A leucine on a helix of the target sits where the binder's two strands and its helix converge, and beside that helix a target strand offers its backbone for pairing. The target is PF1231, an uncharacterized HTH-type transcriptional regulator from Pyrococcus furiosus, and the binder is a 71-residue minibinder.

Target sequence: MLDELDKRILYFLQEDGRRSYSEIARILGVPESTVRVRVKKMLKNGIIRKFAALINPFKAGYEIVAVIAVDVEPNKVREVAEKLAELNEVDVLGIATGAHDIFMQVTVKSLRELEEFLLDKLGKIEGIKSTETSILTSVKKWGYARVF

Starting binder: SHGDHAVITARIRFPREPGITVPVIPDVSVAIESPDPAFRARVQRARDELRDLLLAREREDRARVAARRAQ

Computed backbone of the complex, before any changes:
């Protein structure tokens, strides 16, 4: 459970994940060891998933970001989702209710790699009935949730 | 409203029927709402390229299946 000190630490780390623990501790009026212990605990229990660079793929040689809706045979949704989640091209994947069974976002270098992903990688996964792929023609906001 | 907005959508079905196991691509569509001719042309070319890639693979897969059945 997050207390108020944890939330304040997270606020600063969401601003800049490279911010030193000593700087955060000074601002918050606590010992540096306290910040370090709290961050270590939040990493261990998964509140902080990891520290990583956020990349703009369009500037890193990846031309295509796509959202893919997947329809799966009824008794295979969990199995298919687990197999899809293992693919390196998949950035985000979730099982959903509604018109489609699975939604995922993928990033690939080119339209040819998208074709190969859609037909070769997905085609090898038993249980997929159909896909619907929408290519993002622009991305207006990069990143994940900033809840603190 | 104005501004550059477009959606390129590809649908692929994976048939489970006996005798036909190759993917089917019934549609690769585009919807464009933009006053910018360069943007519109760029999006159209991307849609056409994706469609051509998917349909070429569909033809190749069908030819492979037909060759196996002829043996």
């Amino acid at each position: 459970m997050l207390d108020e000190l944890d939330k304040r630490i997270l606020y600063f780390l969401q601003e800049d994940g490279r911010r030193s623990y000593s700087e955060i501790a000074r601002i918050l009026g606590v010992p540096e060891s306290t910040v370090r212990v709290r961050v270590k605990k939040m990493l261990k229990n998964g509140i902080i998933r990891k520290f990583a660079a956020l990349i703009n793929p369009f500037k890193a040689g990846y031309e295509i970001v796509a959202v893919i809706a997947v329809d799966v045979e009824p008794n295979k949704v969990r199995e298919v989702a687990e197999k899809l989640a293992e693919l390196n091209e998949v950035d985000v994947l979730g099982i959903a209710t509604g018109a489609h069974d699975i939604f995922m976002q993928v990033t690939v270098k080119s339209l040819r790699e998208l074709e190969e992903f859609l037909l070769d990688k997905l085609g090898k996964i038993e249980g997929i009935k159909s896909t619907e792929t929408s290519i993002l023609t622009s991305v207006k906001k990069w990143g994940y949730a900033r809840v603190f | 409203s104005h501004g550059d907005h477009a959606v390129i959508t590809a649908r692929i079905r994976f048939p489970r029927e006996p005798g036909i196991t190759v993917p089917v691509i019934p549609d690769v569509s585009v919807a464009i709402e933009s006053p910018d001719p360069a943007f519109r042309a760029r999006v159209q070319r991307a849609r056409d390229e994706l469609r051509d890639l998917l349909l070429a693979r569909e033809r190749e897969d069908r030819a492979r299946v037909a060759a196996r059945r002829a043996q």

All structures and binding changes here are computed predictions, not measurements. Each trial makes one or more replacements in the parent, the best binder so far, and is compared with it.

Q: Are Ile8Leu, Thr9Gln and Leu53Tyr together expected to increase the binder's affinity for the target?

A: No; a decrease is expected. Leu8 still pairs with target Ile135, Gln9 adds hydrogen bonds to target Glu132 and Ser134, and Tyr53 lies against target Leu111, Arg112 and Glu115 as the leucine does. Nearby, binder Glu49 loses target Leu111, perhaps displaced by the ring, but the contacts single out no cause.

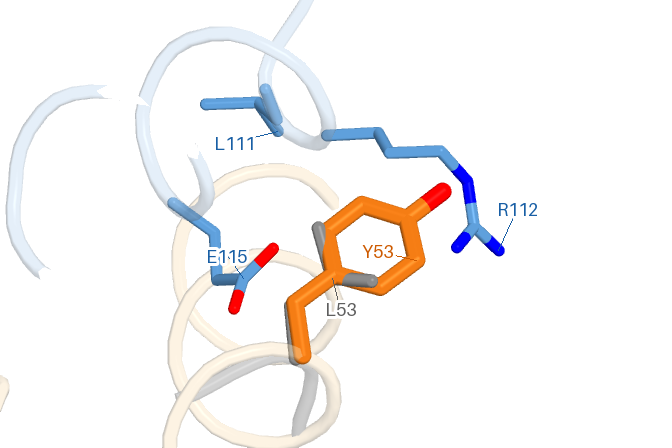
Leu53Tyr, with the old side chain gray, the new one orange, and target Leu111, Arg112 and Glu115 blue. The close-ups each come from a single predicted structure, whose polar contacts are dashed; the text follows the consensus of the predictions, so the two can differ.

Q: What is the predicted effect of Pro35Asp on affinity?

A: No discernible effect is predicted. Neither residue makes steady contact with the target from this loop, so the new charge probably has nothing to act on.

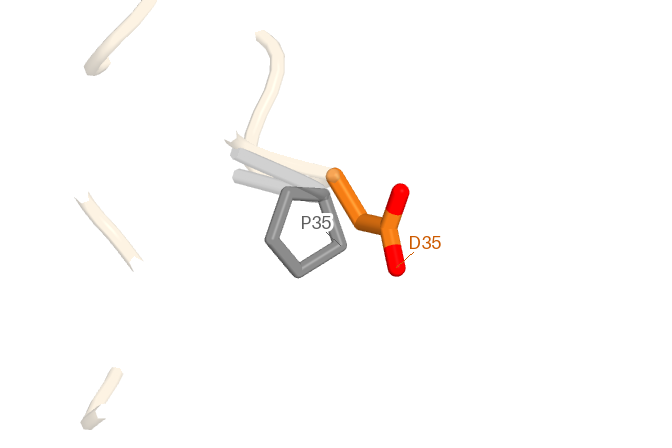
Pro35Asp, with no target residue close enough to draw.

Q: Good or bad for modelled binding: Val7Glu, Ile8Tyr and Ile12Trp?

A: Very bad, by prediction, and the binder can no longer be placed with confidence. In the parent's first strand, Val7 grazes target Ser134, Ile8 rests on target Ile135, and Ile12 meets target Leu118 and Leu119. Large rings may not fit where the isoleucines do, though the glutamate could also contribute.

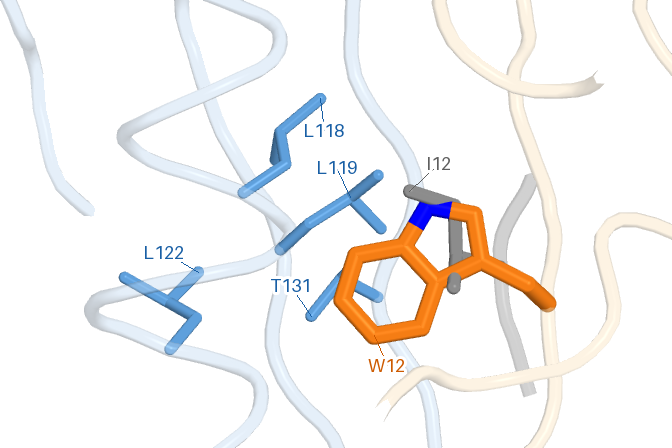
Ile12Trp beside target Leu118, Leu119, Leu122 and Thr131.

Q: What happens to predicted affinity when His2Pro, Thr21Arg and Leu50Phe are introduced?

A: Predicted affinity rises slightly, and this design becomes the parent. On the binder's helix, Leu50 reaches only target Leu114, whereas Phe50 also covers target Leu111, Glu115, Leu118 and Ile135. Arg21, replacing a threonine with no steady contact, donates hydrogen bonds to the target backbone at Gly123, Ile125 and Ile128. Pro2 just brushes target Lys140. No single replacement can take the credit.

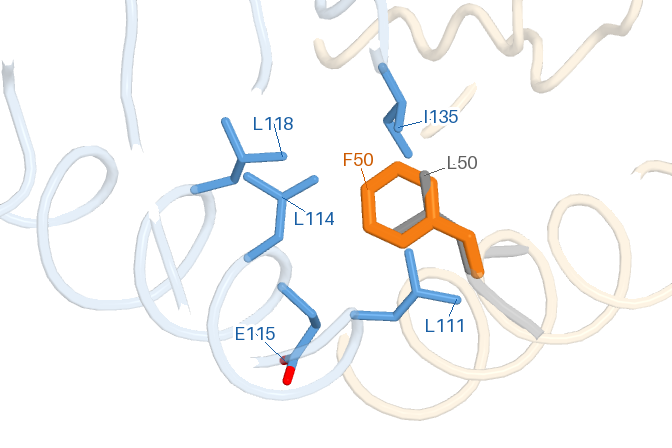
Leu50Phe among target Leu111, Leu114, Glu115, Leu118 and Ile135.

Q: Is the binder predicted to bind better with Ile8Leu, Phe50Lys and Leu54Asn?

A: No, far worse binding is predicted, and no reliable complex emerges. The parent's Phe50 covers a largely hydrophobic patch, and its Leu54 lies on target Glu115 and Leu119. Burying a charge and an amide there is likely costly, since both must give up water.

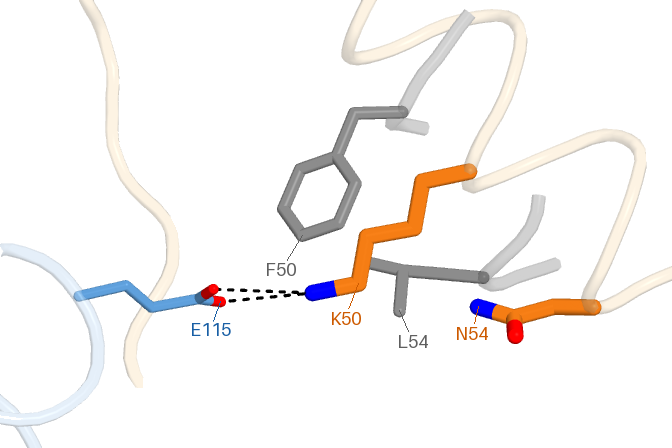
Phe50Lys and Leu54Asn near target Glu115, with the old binder laid onto the new pose.

Q: Are Ile8Leu, Arg11Tyr and Arg21Gly expected to increase affinity?

A: No; little change is expected. Leu8 keeps target Ile135, position 11 trades target Glu132 for Ser130, and Gly21 loses the arginine's hydrogen bonds. Those bonds may be dispensable, or offset by binder Phe14's added contact with target Leu122, Ser130 and Thr131.

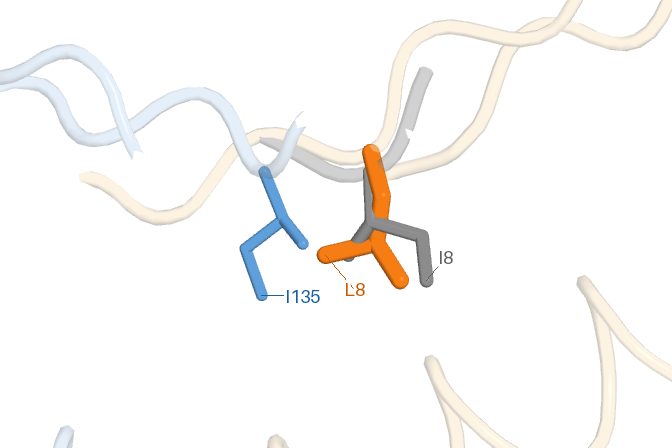
Ile8Leu against target Ile135.

Q: How do Pro2Asn, Val30Pro and Phe50Leu affect computed affinity?

A: Computed affinity decreases. Asn2 loses a faint contact with target Lys140, and Leu50 retains only target Leu114. Position 30 has no steady target contact, but proline lacks a backbone amide hydrogen and could disturb the binder's second strand.

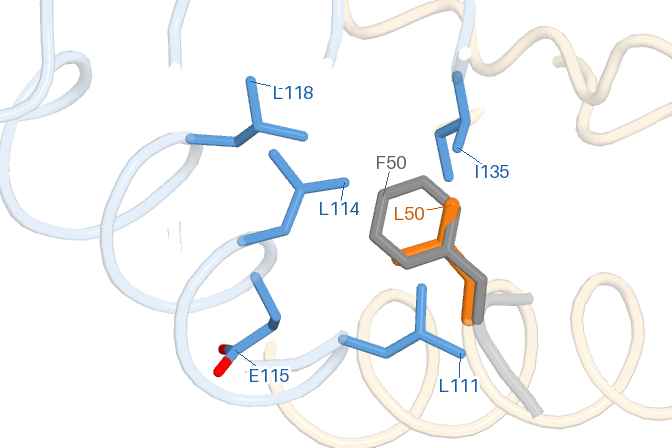
Phe50Leu among target Leu111, Leu114, Glu115, Leu118 and Ile135.

Q: Good or bad for modelled binding: Pro2Asn alone?

A: Neither good nor bad, as modelled. The loop's light touch on target Lys140 disappears and seems to matter little, so this replacement alone does not explain the previous decrease.

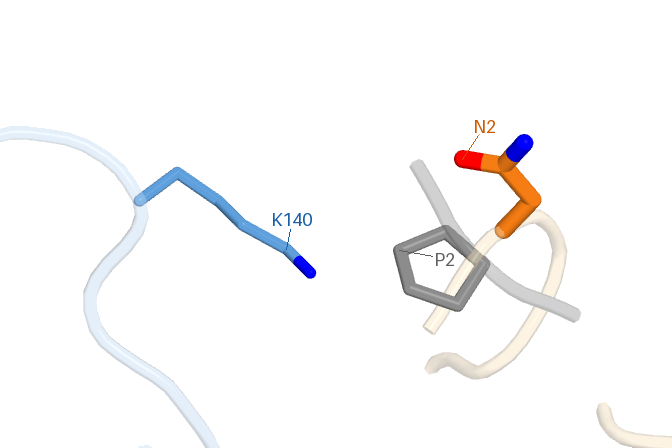
Pro2Asn near target Lys140.

Q: What happens to predicted affinity with Ala38Glu?

A: Predicted affinity holds steady. This helix position has no lasting target contact before or after, so the glutamate probably stays in water.

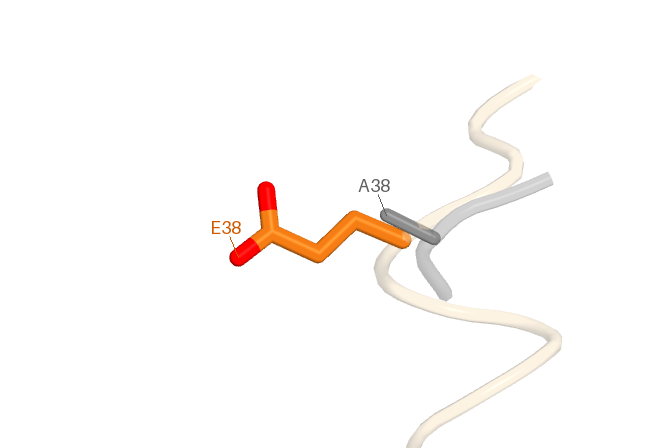
Ala38Glu, with no target residue within drawing range.

Q: Is binding predicted to be better with Arg13Asp, Ala46Arg and Phe50Leu?

A: No, it is predicted to be worse. Position 13 skims target Lys129 and Ser130 either way. Arg46 presses on target Leu111, which the alanine only grazes, and Leu50 keeps just that same contact. Aspartate is a poor strand former, and arginine brings charge to a hydrophobic patch; either could contribute.

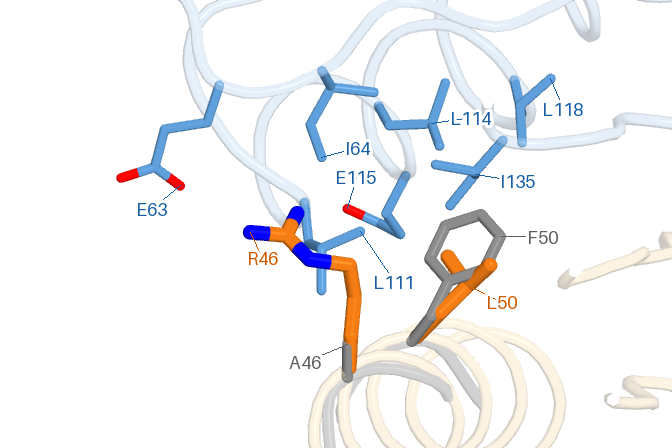
Phe50Leu and Ala46Arg with target Glu63, Ile64, Leu111, Leu114, Glu115, Leu118 and Ile135.

Q: Is Phe50Leu alone expected to increase affinity?

A: No; no real change is expected, and the parent keeps Phe50. Leu50 touches only target Leu114, while binder Thr9 gains a hydrogen bond to target Ser134 and binder Arg11 a salt bridge to target Glu132. Leucine apparently suffices. Suspicion for the earlier decreases with Phe50Leu therefore shifts to Val30Pro and to Arg13Asp or Ala46Arg, though combined effects remain possible.

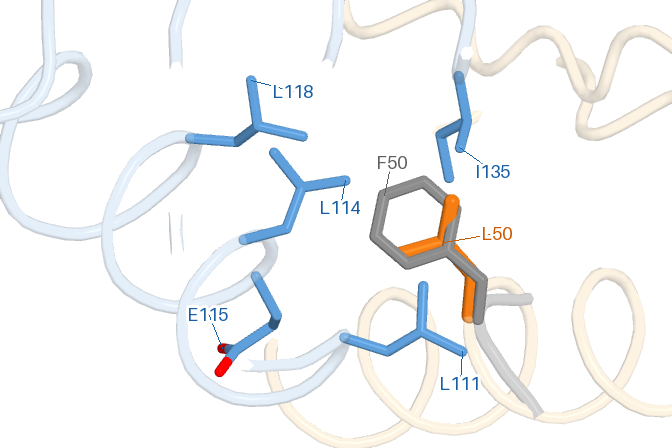
Phe50Leu facing target Leu111, Leu114, Glu115, Leu118 and Ile135.

Q: What is the computed effect of Pro15Lys, Pro18Ala and Glu60Tyr on affinity?

A: Computed affinity increases, and all three pass into the new parent. None of these positions steadily touches the target before or after, so the contacts do not explain the gain. Removing prolines from the first strand and the following loop might ease the backbone's fit.

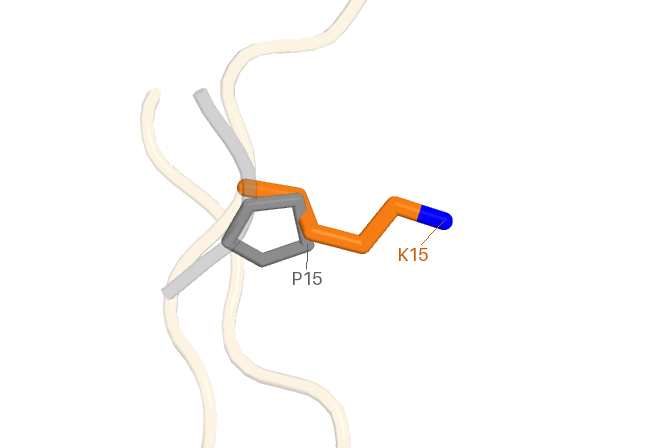
Pro15Lys, with no target residue near enough to show.

Q: Good or bad for modelled binding: Ile8Trp?

A: Very bad, according to the prediction. Trp8 still touches target Ile135 and now reaches target Leu111, but its backbone bond to Ile135 is gone, as is the bond from binder Ala6 to target Thr137. The bulky ring seems to pry the paired strands apart.

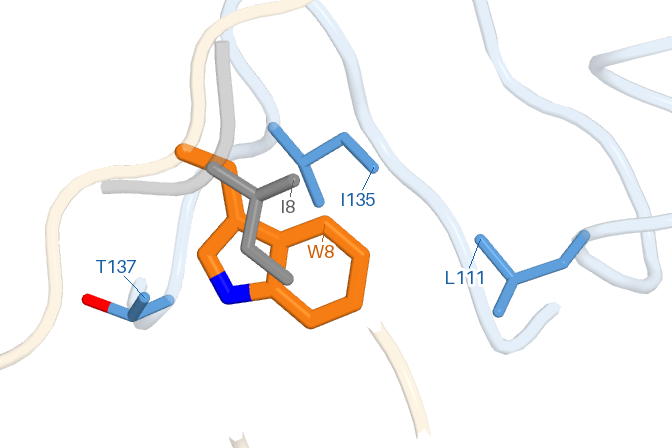
Ile8Trp with target Leu111, Ile135 and Thr137.

Q: What happens to predicted affinity when Ala6Gly, Ala31Glu and Phe50Leu are introduced?

A: Predicted affinity holds steady. Gly6 keeps the backbone hydrogen bond to target Thr137, which needs no binder side chain. Position 31 stays off the interface, and Leu50 again appears adequate while touching only target Leu114.

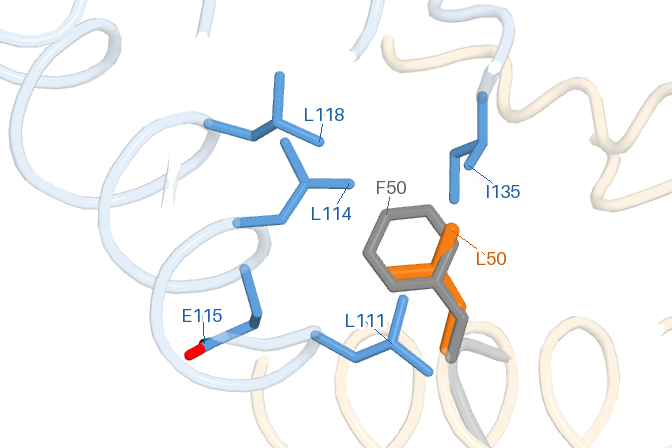
Phe50Leu beside target Leu111, Leu114, Glu115, Leu118 and Ile135.

Q: Is the binder predicted to bind better with Ala6Gly, Phe50Leu and Tyr60Glu?

A: No, the prediction is about the same. Gly6 and Leu50 behave as in the previous trial, and neither residue at position 60 makes steady target contact. Since restoring Glu60 shows no clear cost, the earlier gain more likely comes from Pro15Lys, Pro18Ala or both.

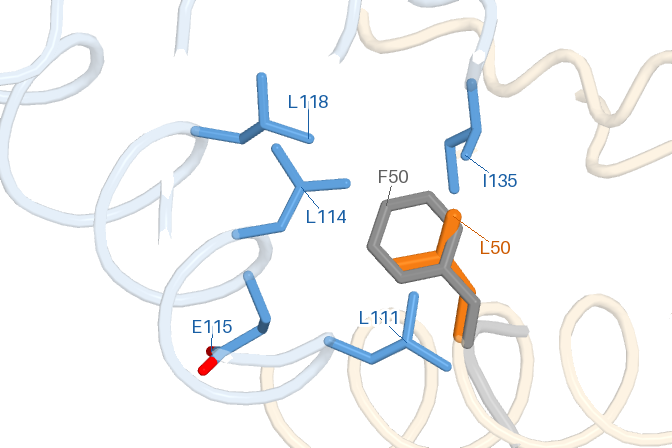
Phe50Leu with target Leu111, Leu114, Glu115, Leu118 and Ile135.

Q: Is Pro26Leu expected to increase affinity?

A: Yes, an increase is expected, and this design becomes the parent. Neither residue steadily touches the target, so direct contacts offer no explanation. Leucine restores a backbone amide hydrogen in the second strand and may steady the binder's own fold.

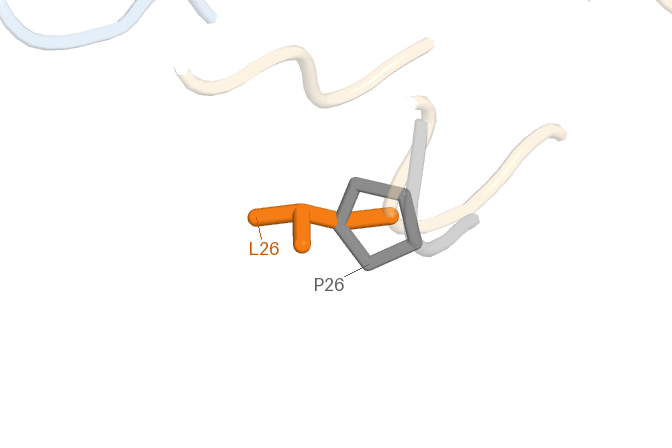
Pro26Leu, with no target residue close enough to appear.

Q: How do Arg21Thr, Asp27Glu and Gln44Glu affect computed affinity?

A: They have no discernible computed effect, so the parent stays. Thr21 rests on target Gly123 but lacks the arginine's bonds to the target backbone at Gly123 and Ile128, and positions 27 and 44 remain off the interface. As with Arg21Gly, those bonds appear optional.

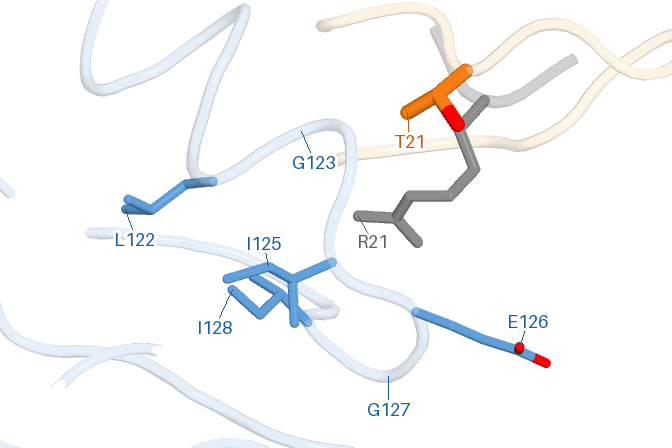
Arg21Thr beside target Leu122, Gly123, Ile125, Glu126, Gly127 and Ile128.

The best design overall carries His2Pro, Pro15Lys, Pro18Ala, Thr21Arg, Pro26Leu, Leu50Phe and Glu60Tyr. It is predicted to bind far better than the starting binder, with a confidently modelled interface.

Final binder: SPGDHAVITARIRFKREAGIRVPVILDVSVAIESPDPAFRARVQRARDEFRDLLLARERYDRARVAARRAQ

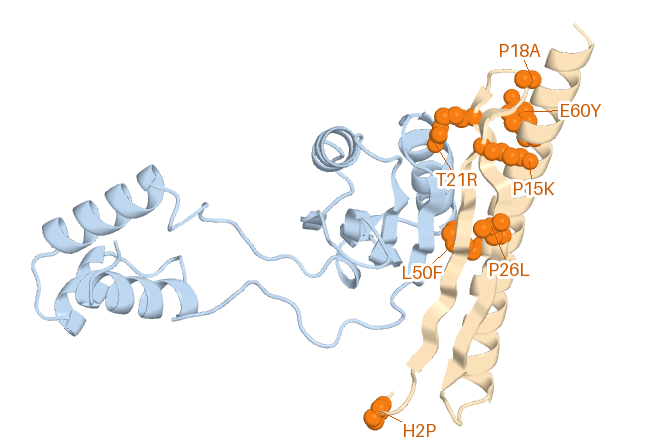
The whole final complex, with the target pale blue, the binder pale orange, and side chains that differ from the start as orange spheres.

The predictions favor a binder strand that pairs with the target's strand: binder Ile8, Ala10, Ile12 and Phe14 bond backbone to backbone with target Ile135, Thr133, Thr131 and Lys129, respectively, and the backbone of binder Ala6 holds target Thr137. Position 8 suits a medium aliphatic side chain, isoleucine or probably leucine. The hydrophobic side chains of binder Ile12 and Phe14 together cover target Leu118, Leu119 and Ile128.

On the binder's helix, the predictions favor a hydrophobic face, with phenylalanine or leucine at 50 and leucines at 53 and 54, against the target helix from Leu111 to Leu119. At the rim, binder Arg57 forms salt bridges with target Glu115 and Asp120, and binder Arg16 with target Glu126, though no trial tests either. Behind the interface, leucine is favored over proline at 26, and removing prolines at 15 or 18 probably helps too.

The clearest thing to avoid is tryptophan at binder position 8. Combined replacements also cast doubt on large rings at 12 and 53, charged or polar side chains at 50 and 54, aspartate at 13, arginine at 46 and proline at 30. Extra contacts alone do not ensure better predicted binding; intact strand pairing and a well-supported fold appear to matter more.